The surface covered in this work lies on a [ribosomal protein bS18]-alanine N-acetyltransferase from an Acidobacteriota bacterium. It spans acidic helical segments, several strands, and loops bearing exposed aromatic side chains. The binder is a 126-residue nanobody. All structures and binding effects described here are predicted by computation, not measured in a laboratory.

Target sequence: MVANVERASLRRDIDGLVELETLSFQRPWSRQMLIDELSKVSVSEAFVVRINQDSLVGYCSWRLIEGELYLNNLAIHPEHRRQGLARLLLMHLTQDATSRGVRSIMLEVRSSNAAALKLYWRMGFKRVGMRPDYYTNPVEDAVLLSKSLAQNC

Starting nanobody: QVQLVESGGGSVQAGGSLRLSCAASGNPLSDLVIGWFRQAPGKEREGVAALNPENGYTYYADSVKGRFTVSLDNAKNTVYLQMNSLKPEDTALYYCAARYARGNVGLYFSPMMNYWGQGTQVTVSA

Co-folded model of the target and the binder:
Amino acid sequence: MVANVERASLRRDIDGLVELETLSFQRPWSRQMLIDELSKVSVSEAFVVRINQDSLVGYCSWRLIEGELYLNNLAIHPEHRRQGLARLLLMHLTQDATSRGVRSIMLEVRSSNAAALKLYWRMGFKRVGMRPDYYTNPVEDAVLLSKSLAQNC
Amino acid sequence: QVQLVESGGGSVQAGGSLRLSCAASGNPLSDLVIGWFRQAPGKEREGVAALNPENGYTYYADSVKGRFTVSLDNAKNTVYLQMNSLKPEDTALYYCAARYARGNVGLYFSPMMNYWGQGTQVTVSA
Repeated sequence: MVANVERASLRRDIDGLVELETLSFQRPWSRQMLIDELSKVSVSEAFVVRINQDSLVGYCSWRLIEGELYLNNLAIHPEHRRQGLARLLLMHLTQDATSRGVRSIMLEVRSSNAAALKLYWRMGFKRVGMRPDYYTNPVEDAVLLSKSLAQNC
Repeated sequence: QVQLVESGGGSVQAGGSLRLSCAASGNPLSDLVIGWFRQAPGKEREGVAALNPENGYTYYADSVKGRFTVSLDNAKNTVYLQMNSLKPEDTALYYCAARYARGNVGLYFSPMMNYWGQGTQVTVSA
């Protein structure tokens, strides 16, 4: 299996993104919501991951505002999870953000999501706060995580 | 697609009250997370209050806790911000903003909001 990360193209990828949303979330973004975010929000960007140059099997999207990157979505196709694809997307995002002088990457995650918390910890994210009762269905706190990119070694 | 219209701004003396309204169209409130933001001249826009319409949970900035209340009227597809005990420091342009709901709500919504109203001015004189 050969995995490749590249910038999303709405013309090529919109159908695959809609499928990933439907498979990944109880309240998926609609096709029009995805188009609006990626075409009409100038600070919004996304990567996709494909296997074998063919199958779109994951994506992440973010907004970049004044040197801070806010991770919006991260989804991997259910049949391709646990194969390091989320880590691969985050590695490419981190490399791209660093090359552009971005100071930090920020995100929120359910406090009960042990797998995601472990992944982010291994990727160098640190807990910087909590938002009480941030999520619904069920009601749950969010853990705020940040990865600093300002440190040069 | 989603349109937000604020109203209810105006001038009031310190200690007074105002109620801001945010009428939403294009989507039911149950599909949206609504937040109130404000921007004073020369300052960055800041979150004031947010409401999750699905479960009614609310969040407030420390500077307004106990004085401001956000509430919902589903029949009118409208969110309100009741502002009591107003101070000159509350003078700002107040914005209603919305994001498509995915269960994430909080006061740092500005970078993640999908739609913004035009704003309504609140002026509090000493």

Residues are numbered sequentially along each chain, not by an antibody scheme. Every substitution is in the binder, and each trial is compared with the template, the best design up to that point. The first template is the starting nanobody, which cannot be placed reliably on the target.

## Trial 1: CDR2 and CDR3 charges

Glu54His/Arg99Asn/Arg102Ile replaces three charged residues whose contacts are still unknown. Predicted affinity is lower. The variant's placement is also uncertain, so contacts offer no explanation.

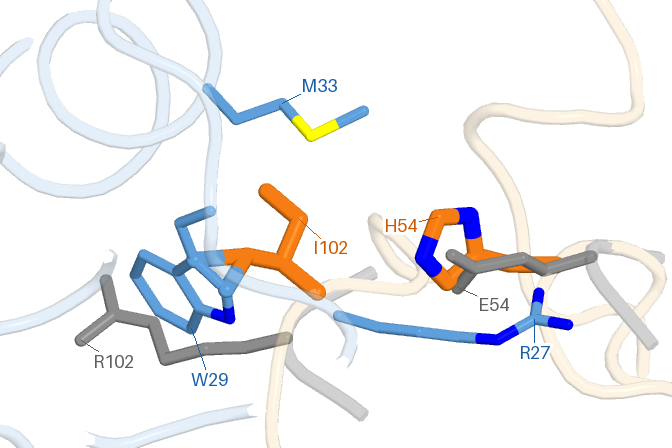
Arg102Ile and Glu54His near target Arg27, Trp29 and Met33, with the old binder overlaid on the new pose (old side chains gray, new ones orange, target residues blue). Dashes in these pictures mark polar contacts in a single prediction; a bond that most other predictions lack is treated as absent in the text.

## Trial 2: position 54

Glu54Asp shortens a CDR2 acid that has no established partner. The substitution is predicted to stabilize the complex, and the variant becomes the template. A credible pose emerges, with Asp54 packing and forming a salt bridge against target Arg27 while hydrogen bonding to target Thr136. Linking these two loops may help locate the binder.

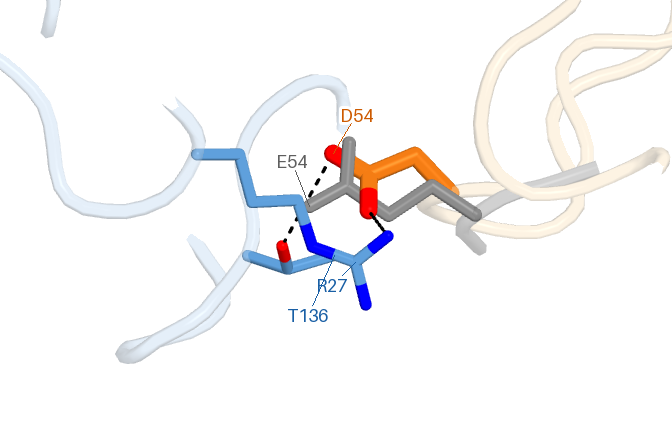
Glu54Asp beside target Arg27 and Thr136, with the old binder overlaid on the new pose.

## Trial 3: positions 55 and 104

Asn55Tyr/Asn104Tyr replaces two small amides. Asn55 rests on target Tyr134 and hydrogen bonds to its backbone, while the Asn104 backbone bonds to target Glu108.

Predicted affinity is higher, and both tyrosines are kept. Tyr55 lies against target Tyr134 and Tyr135, and Tyr104 against target Tyr70, Met106 and Glu108. The rings probably bury more surface than the amides, though their separate contributions are unknown.

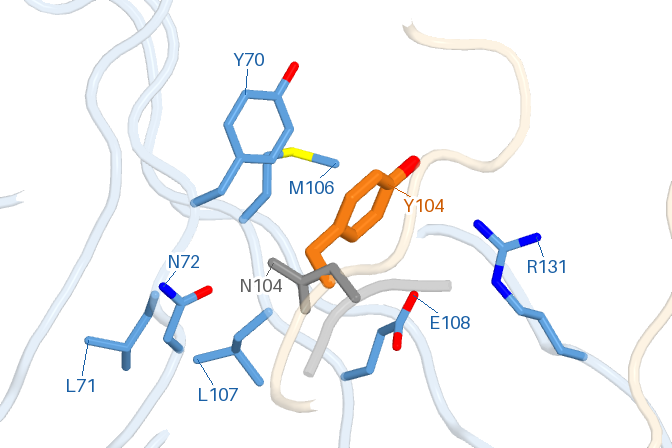
Asn104Tyr among target Tyr70, Met106, Glu108 and neighboring residues.

## Trial 4: positions 55, 100 and 102

Tyr55Asp/Tyr100Gly/Arg102Gln alters three well-connected residues. Tyr55 touches target Tyr134 and Tyr135, and Tyr100 covers target Trp29, Met33 and Asp36, hydrogen bonding to the last. Arg102 pairs with target Glu21, contacts Phe25 and Trp29, and bonds to Asn73 and the Arg27 backbone.

The set is predicted to destabilize the complex greatly. No reliable pose remains, plausibly because two rings and a salt bridge disappear together.

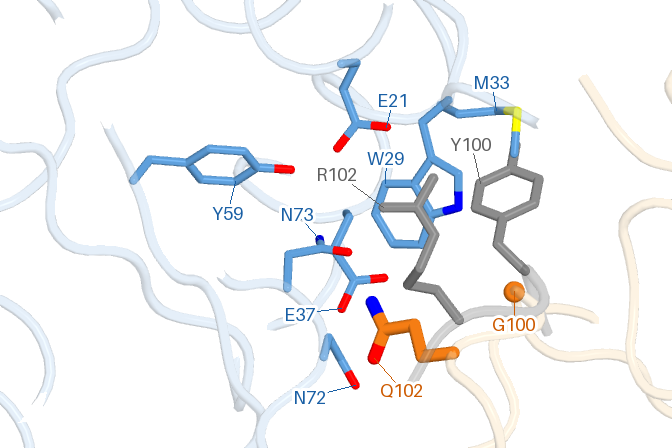
Arg102Gln and Tyr100Gly overlaid on the earlier pose, near target Glu21, Trp29, Met33 and Asn73.

## Trial 5: position 112

Met112Glu puts an acid in CDR3 where methionine lies against target Arg63, Ile65 and Tyr70. Predicted affinity is lower. Glu112 keeps the backbone hydrogen bond to target Arg63 but packs only against Val43, and binder Phe109 and Pro111 lose contacts too. This largely hydrophobic patch appears to suit a carboxylate poorly, despite the nearby arginine.

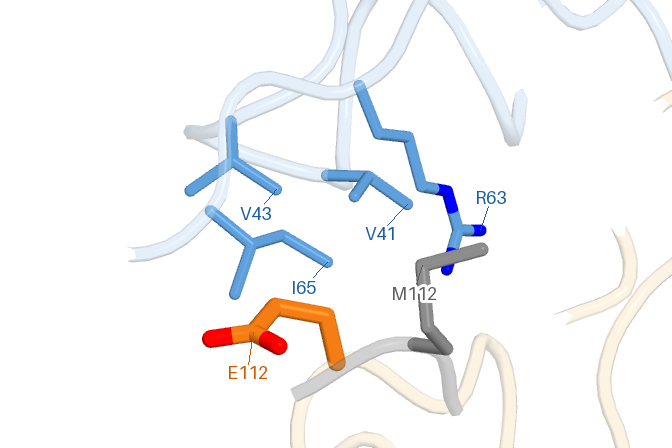
Met112Glu near target Val41, Val43, Arg63 and Ile65, with the old binder overlaid on the new pose.

## Trial 6: all three CDRs

In Asp31Tyr/Asp54Glu/Met112Phe, the outgoing Asp31 touches target Met33, Asp54 engages target Arg27 and Thr136, and Met112 covers target Arg63, Ile65 and Tyr70.

The combination is predicted to stabilize the complex and becomes the template. Tyr31 reaches both target Arg27 and Met33, Glu54 preserves the salt bridge, and Phe112 sits on target Ile65 and Tyr70. Binder Tyr55 also gains contact with target Thr136. Better aromatic packing is a likely reason, but no one substitution can take the credit.

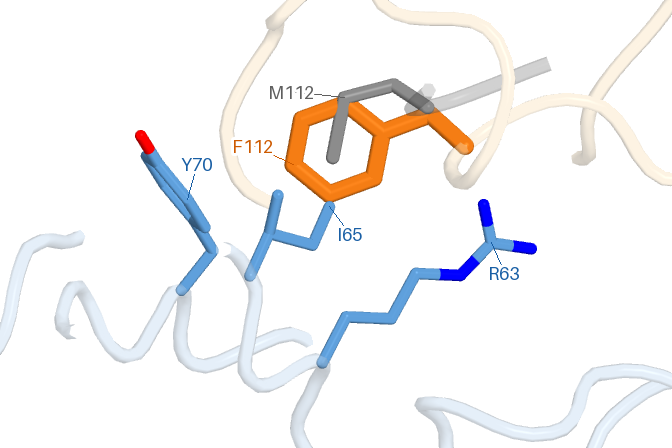
Met112Phe beside target Arg63, Ile65 and Tyr70.

## Trial 7: positions 31 and 55

Tyr31Asn/Tyr55Phe removes the ring touching target Arg27 and Met33, and the hydroxyl from the ring touching target Tyr134, Tyr135 and Thr136. Predicted affinity is much lower, and the binder's position becomes uncertain. Losing a whole ring is the larger chemical change, but the hydroxyl may matter too.

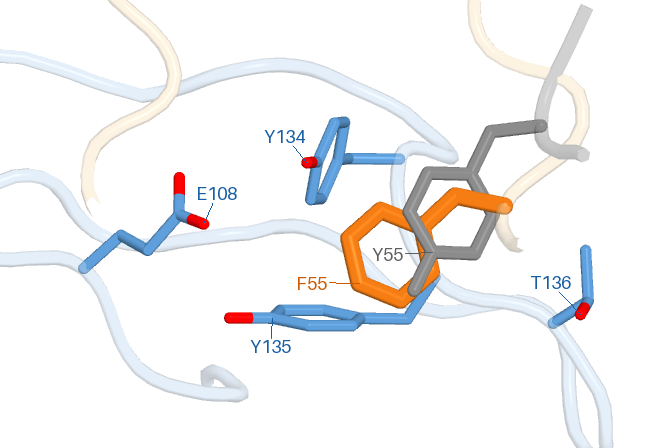
Tyr55Phe near target Glu108, Tyr134, Tyr135 and Thr136.

## Trial 8: positions 105 and 112

Val105Phe/Phe112Trp enlarges two CDR3 side chains. Val105 touches target Glu108 and Tyr134, and Phe112 touches target Ile65 and Tyr70.

The pair is predicted to destabilize the complex. Phe105 packs against target Arg131 and Tyr134, while Trp112 trades target Tyr70 for Val43. Both keep their backbone hydrogen bonds, to target Glu108 and Arg63 respectively. One or both may be too bulky, although the contacts do not settle this.

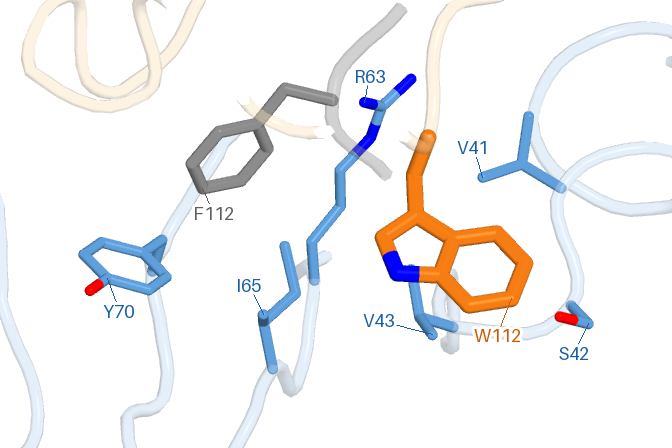
Phe112Trp among target Val43, Arg63, Ile65, Tyr70 and nearby residues.

## Trial 9: position 103

Gly103Arg adds a long side chain where glycine only grazes target Leu71, Asn72 and Glu108. The result is lower predicted affinity. Arg103 packs against target Asn72 and bonds to it through the backbone, so lost contacts are not the explanation. The loop may need glycine's small size or flexibility.

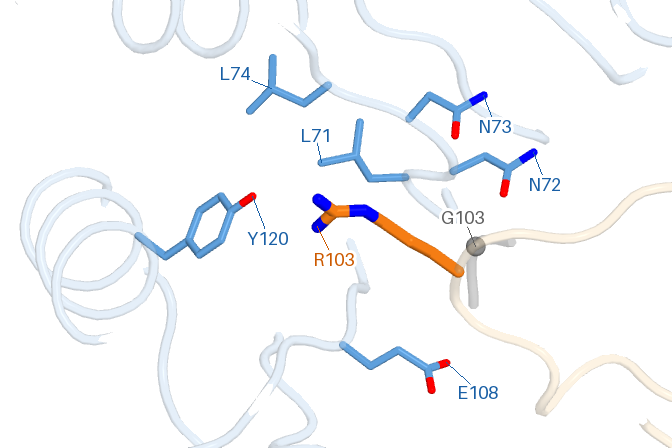
Gly103Arg near target Leu71, Asn72, Asn73 and Glu108.

## Trial 10: position 54

Glu54Asp shortens the acid that packs and forms a salt bridge with target Arg27, now in a template with four added aromatics. Predicted affinity is lower.

Asp54 retains the salt bridge and bonds to target Thr136, but no longer packs against Arg27, and binder Ser30 loses its hydrogen bond to that arginine. The same substitution helped in trial 2, so the preferred length seems to depend on the surrounding residues.

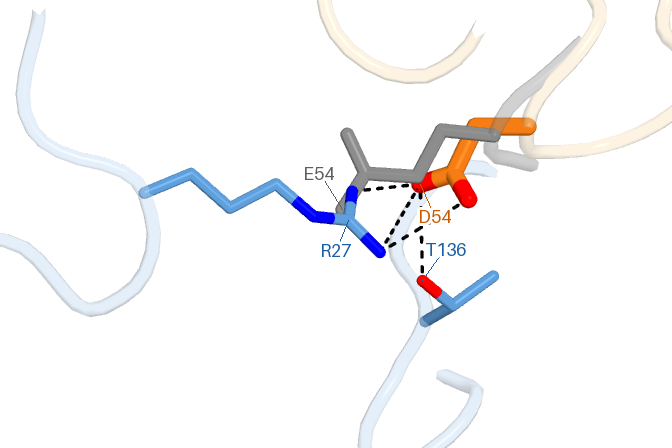
Glu54Asp between target Arg27 and Thr136.

## Trial 11: positions 54, 100 and 104

Glu54Asp/Tyr100Met/Tyr104Ser changes the partner of target Arg27 and two tyrosines. Tyr100 covers target Trp29, Met33 and Asp36, while Tyr104 covers target Tyr70, Met106, Leu107 and Glu108.

A large destabilization of the complex is predicted. Asp54 keeps its salt bridge, and Met100 touches the same residues but lacks the hydrogen bond to target Asp36. Ser104 offers only a backbone bond to target Glu108. The lost packing at 104 is the most visible cost, though all three may contribute.

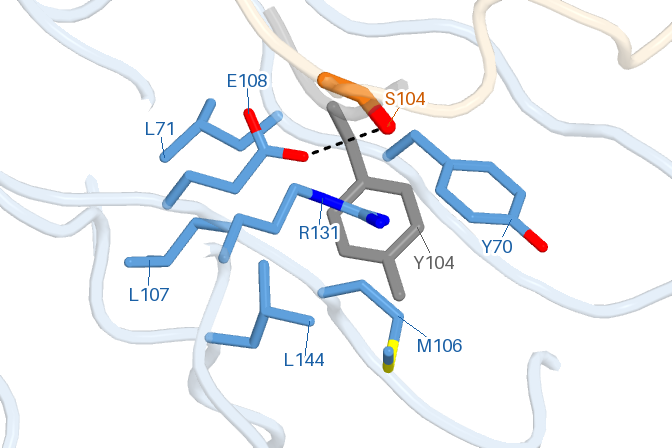
Tyr104Ser amid target Tyr70, Met106, Leu107, Glu108 and their neighbors.

## Trial 12: positions 31 and 104

Tyr31Ser/Tyr104Arg replaces the ring on target Arg27 and Met33 and the ring on target Tyr70 and Met106 through Glu108. Predicted affinity is far lower, and there is no dependable pose to inspect. Serine may be too small, or arginine too polar, to replace the packing of a tyrosine.

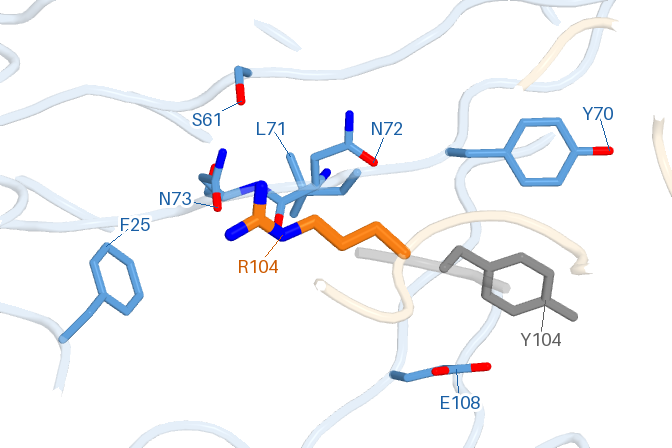
Tyr104Arg overlaid on the earlier pose, near target Tyr70, Asn72, Asn73 and Glu108.

## Trial 13: positions 104 and 105

Tyr104Asn/Val105Arg changes adjacent residues, the tyrosine lying on target Tyr70 and Met106 through Glu108, and the valine on target Glu108 and Tyr134. Together they are predicted to destabilize the complex strongly.

Asn104 shifts to target Tyr134, while Arg105 touches target Tyr70 and brings its charge close to target Arg131. Lost aromatic packing and charge repulsion could both be responsible.

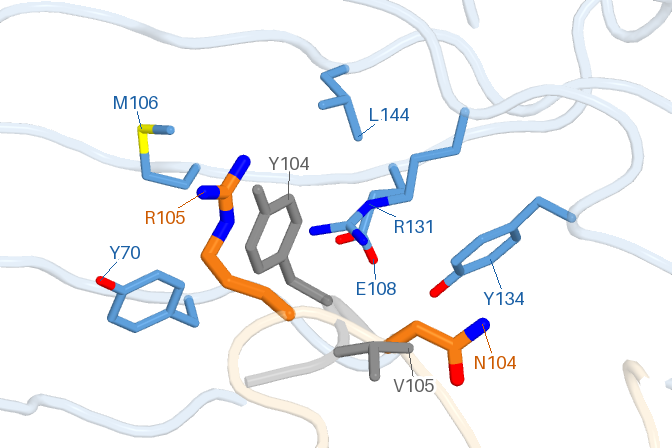
Tyr104Asn/Val105Arg near target Tyr70, Glu108, Arg131 and Tyr134, with the old binder overlaid on the new pose.

## Trial 14: position 114

Asn114Gly removes a CDR3 amide that hydrogen bonds to target Glu37 and Arg63. Predicted affinity is lower. Gly114 makes no lasting contact, and binder Tyr115 loses its bond to target Asp36. Asparagine probably fits because it can both donate and accept hydrogen bonds between oppositely charged partners.

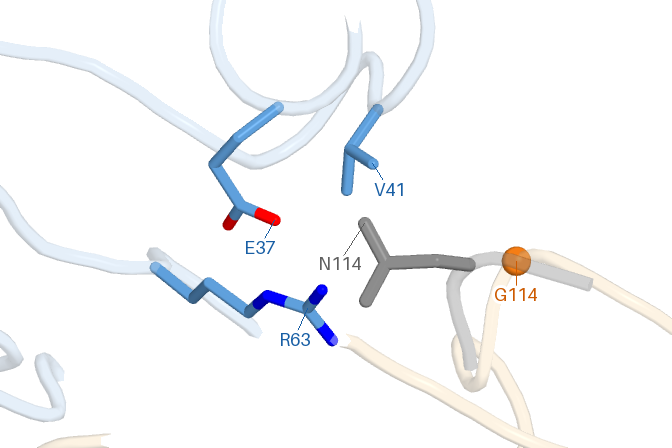
Asn114Gly beside target Glu37, Val41 and Arg63.

## Trial 15: position 102

Arg102Tyr replaces the arginine that pairs with target Glu21, lies against Phe25 and Trp29, and bonds to Asn73 and the Arg27 backbone. On its own, this substitution makes predicted affinity much lower.

Tyr102 packs against target Trp29, Asn72 and Asn73, but the salt bridge and both hydrogen bonds are gone. The site appears to need arginine's combination of reach, charge and hydrogen-bond donors.

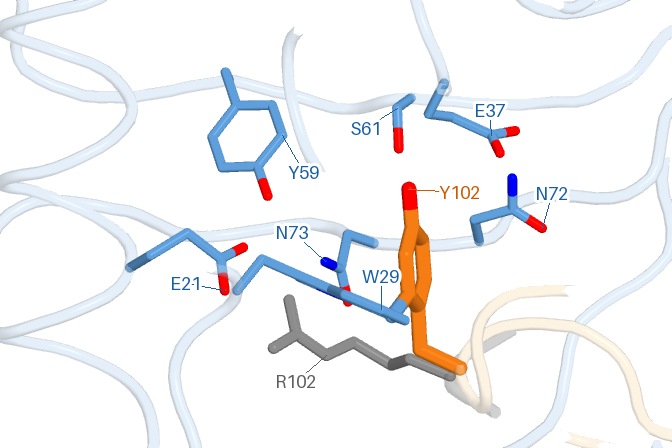
Arg102Tyr among target Glu21, Trp29, Asn72, Asn73 and nearby residues.

## Trial 16: positions 30 and 57

Ser30Asn/Tyr57Gly changes a CDR1 serine bonded to target Arg27 and a CDR2 ring resting on target Arg131 and Tyr134. The pair is predicted to destabilize the complex.

Asn30 only brushes target Arg27, and Gly57 makes no steady contact. Binder Glu54 and Tyr55 also lose some packing, which suggests that CDR2 as a whole sits less snugly.

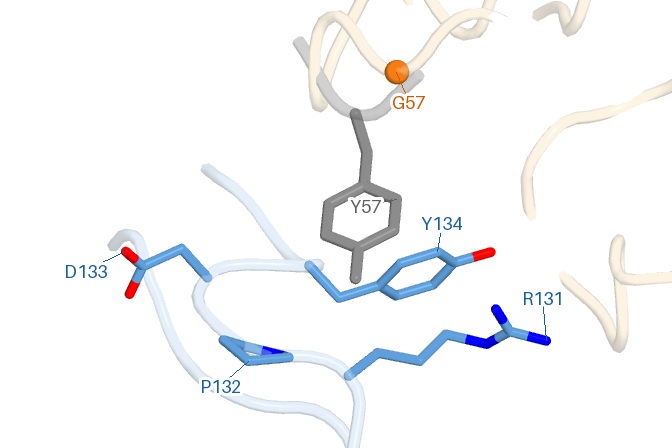
Tyr57Gly beside the target segment from Arg131 to Tyr134.

## Trial 17: position 57

Tyr57Trp enlarges the ring that touches target Arg131 and Tyr134. Predicted affinity is higher, and the tryptophan enters the template.

Trp57 packs against target Tyr134 alone. Binder Tyr100 exchanges its contacts with target Asp36 for a bond to the Met33 backbone, binder Tyr115 packs against target Asp36, and binder Val105 loses its backbone bond to target Glu108. The broader indole may cover Tyr134 better, but these mixed changes do not clearly explain the gain.

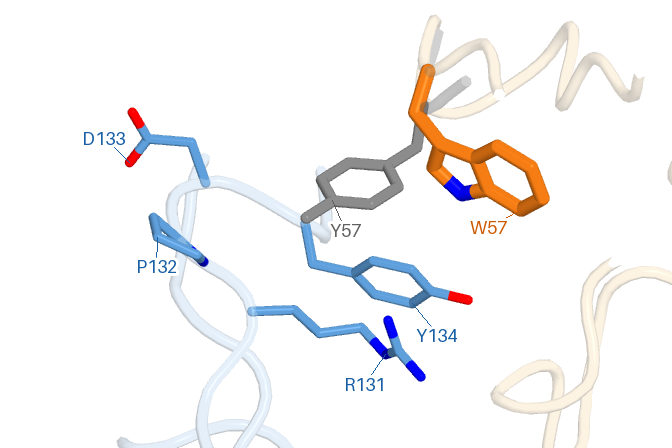
Tyr57Trp beside target Arg131, Pro132, Asp133 and Tyr134.

## Trial 18: position 103

Gly103Arg, now alongside Trp57, replaces a glycine in light contact with target Asn72 and Glu108. It is predicted to destabilize the complex severely.

Arg103 packs against target Asn72 and bonds to the Glu108 backbone, while binder Tyr100 loses its hold on the target's Met33 backbone and Glu37. As in trial 9, new local contacts bring no benefit, perhaps because the side chain disturbs CDR3.

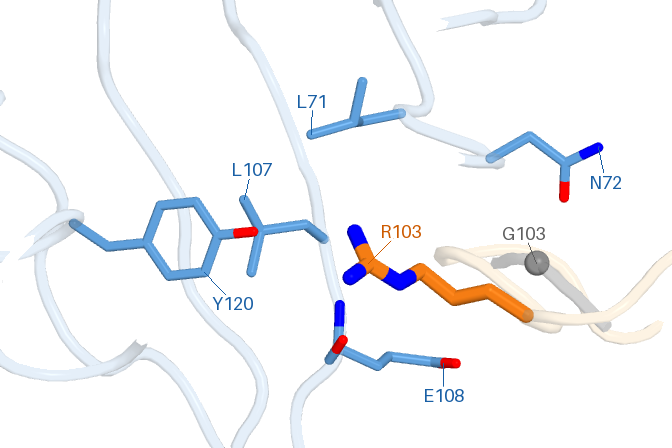
Gly103Arg near target Leu71, Asn72, Leu107, Glu108 and Tyr120.

## The resulting design

The best design is the template from trial 17. It carries Asp31Tyr/Asn55Tyr/Tyr57Trp/Asn104Tyr/Met112Phe, with position 54 back at its original glutamate. Its predicted affinity is far higher than that of the start, and its interface is modelled with confidence.

Final sequence: QVQLVESGGGSVQAGGSLRLSCAASGNPLSYLVIGWFRQAPGKEREGVAALNPEYGWTYYADSVKGRFTVSLDNAKNTVYLQMNSLKPEDTALYYCAARYARGYVGLYFSPFMNYWGQGTQVTVSA

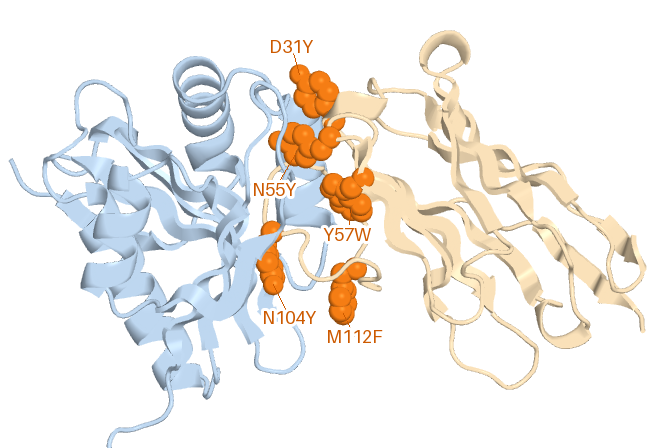
The whole final complex, with the target pale blue, the binder pale orange, and side chains that differ from the start as orange spheres.

## What this target wants

The predictions favor a few specific polar anchors surrounded by aromatic packing. The clearest anchor is binder Arg102, paired with target Glu21 beside Phe25, Trp29 and Asn73. Binder Asn114 bridges target Glu37 and Arg63, and an acid at binder position 54 meets target Arg27, with glutamate preferred in the later template.

Among the binder's rings, Tyr55 and Trp57 cover the loop around target Tyr134, Tyr31 and Tyr100 flank target Met33, and Phe112 lies on target Val43 and Ile65. Tyrosine is also favored at 104, although it is not among the final model's main contacts. Of these aromatic choices, only Trp57 is tested alone. Binder Tyr108 and Tyr115, never varied, engage target Arg131 and Asp36 respectively.

The predictions argue against arginine in place of Gly103, glutamate at 112, glycine at 114, and giving up Arg102. Evidence from combined substitutions also discourages small or polar replacements for the interface tyrosines, a positive charge at 105 near target Arg131, and enlarging 105 and 112 together.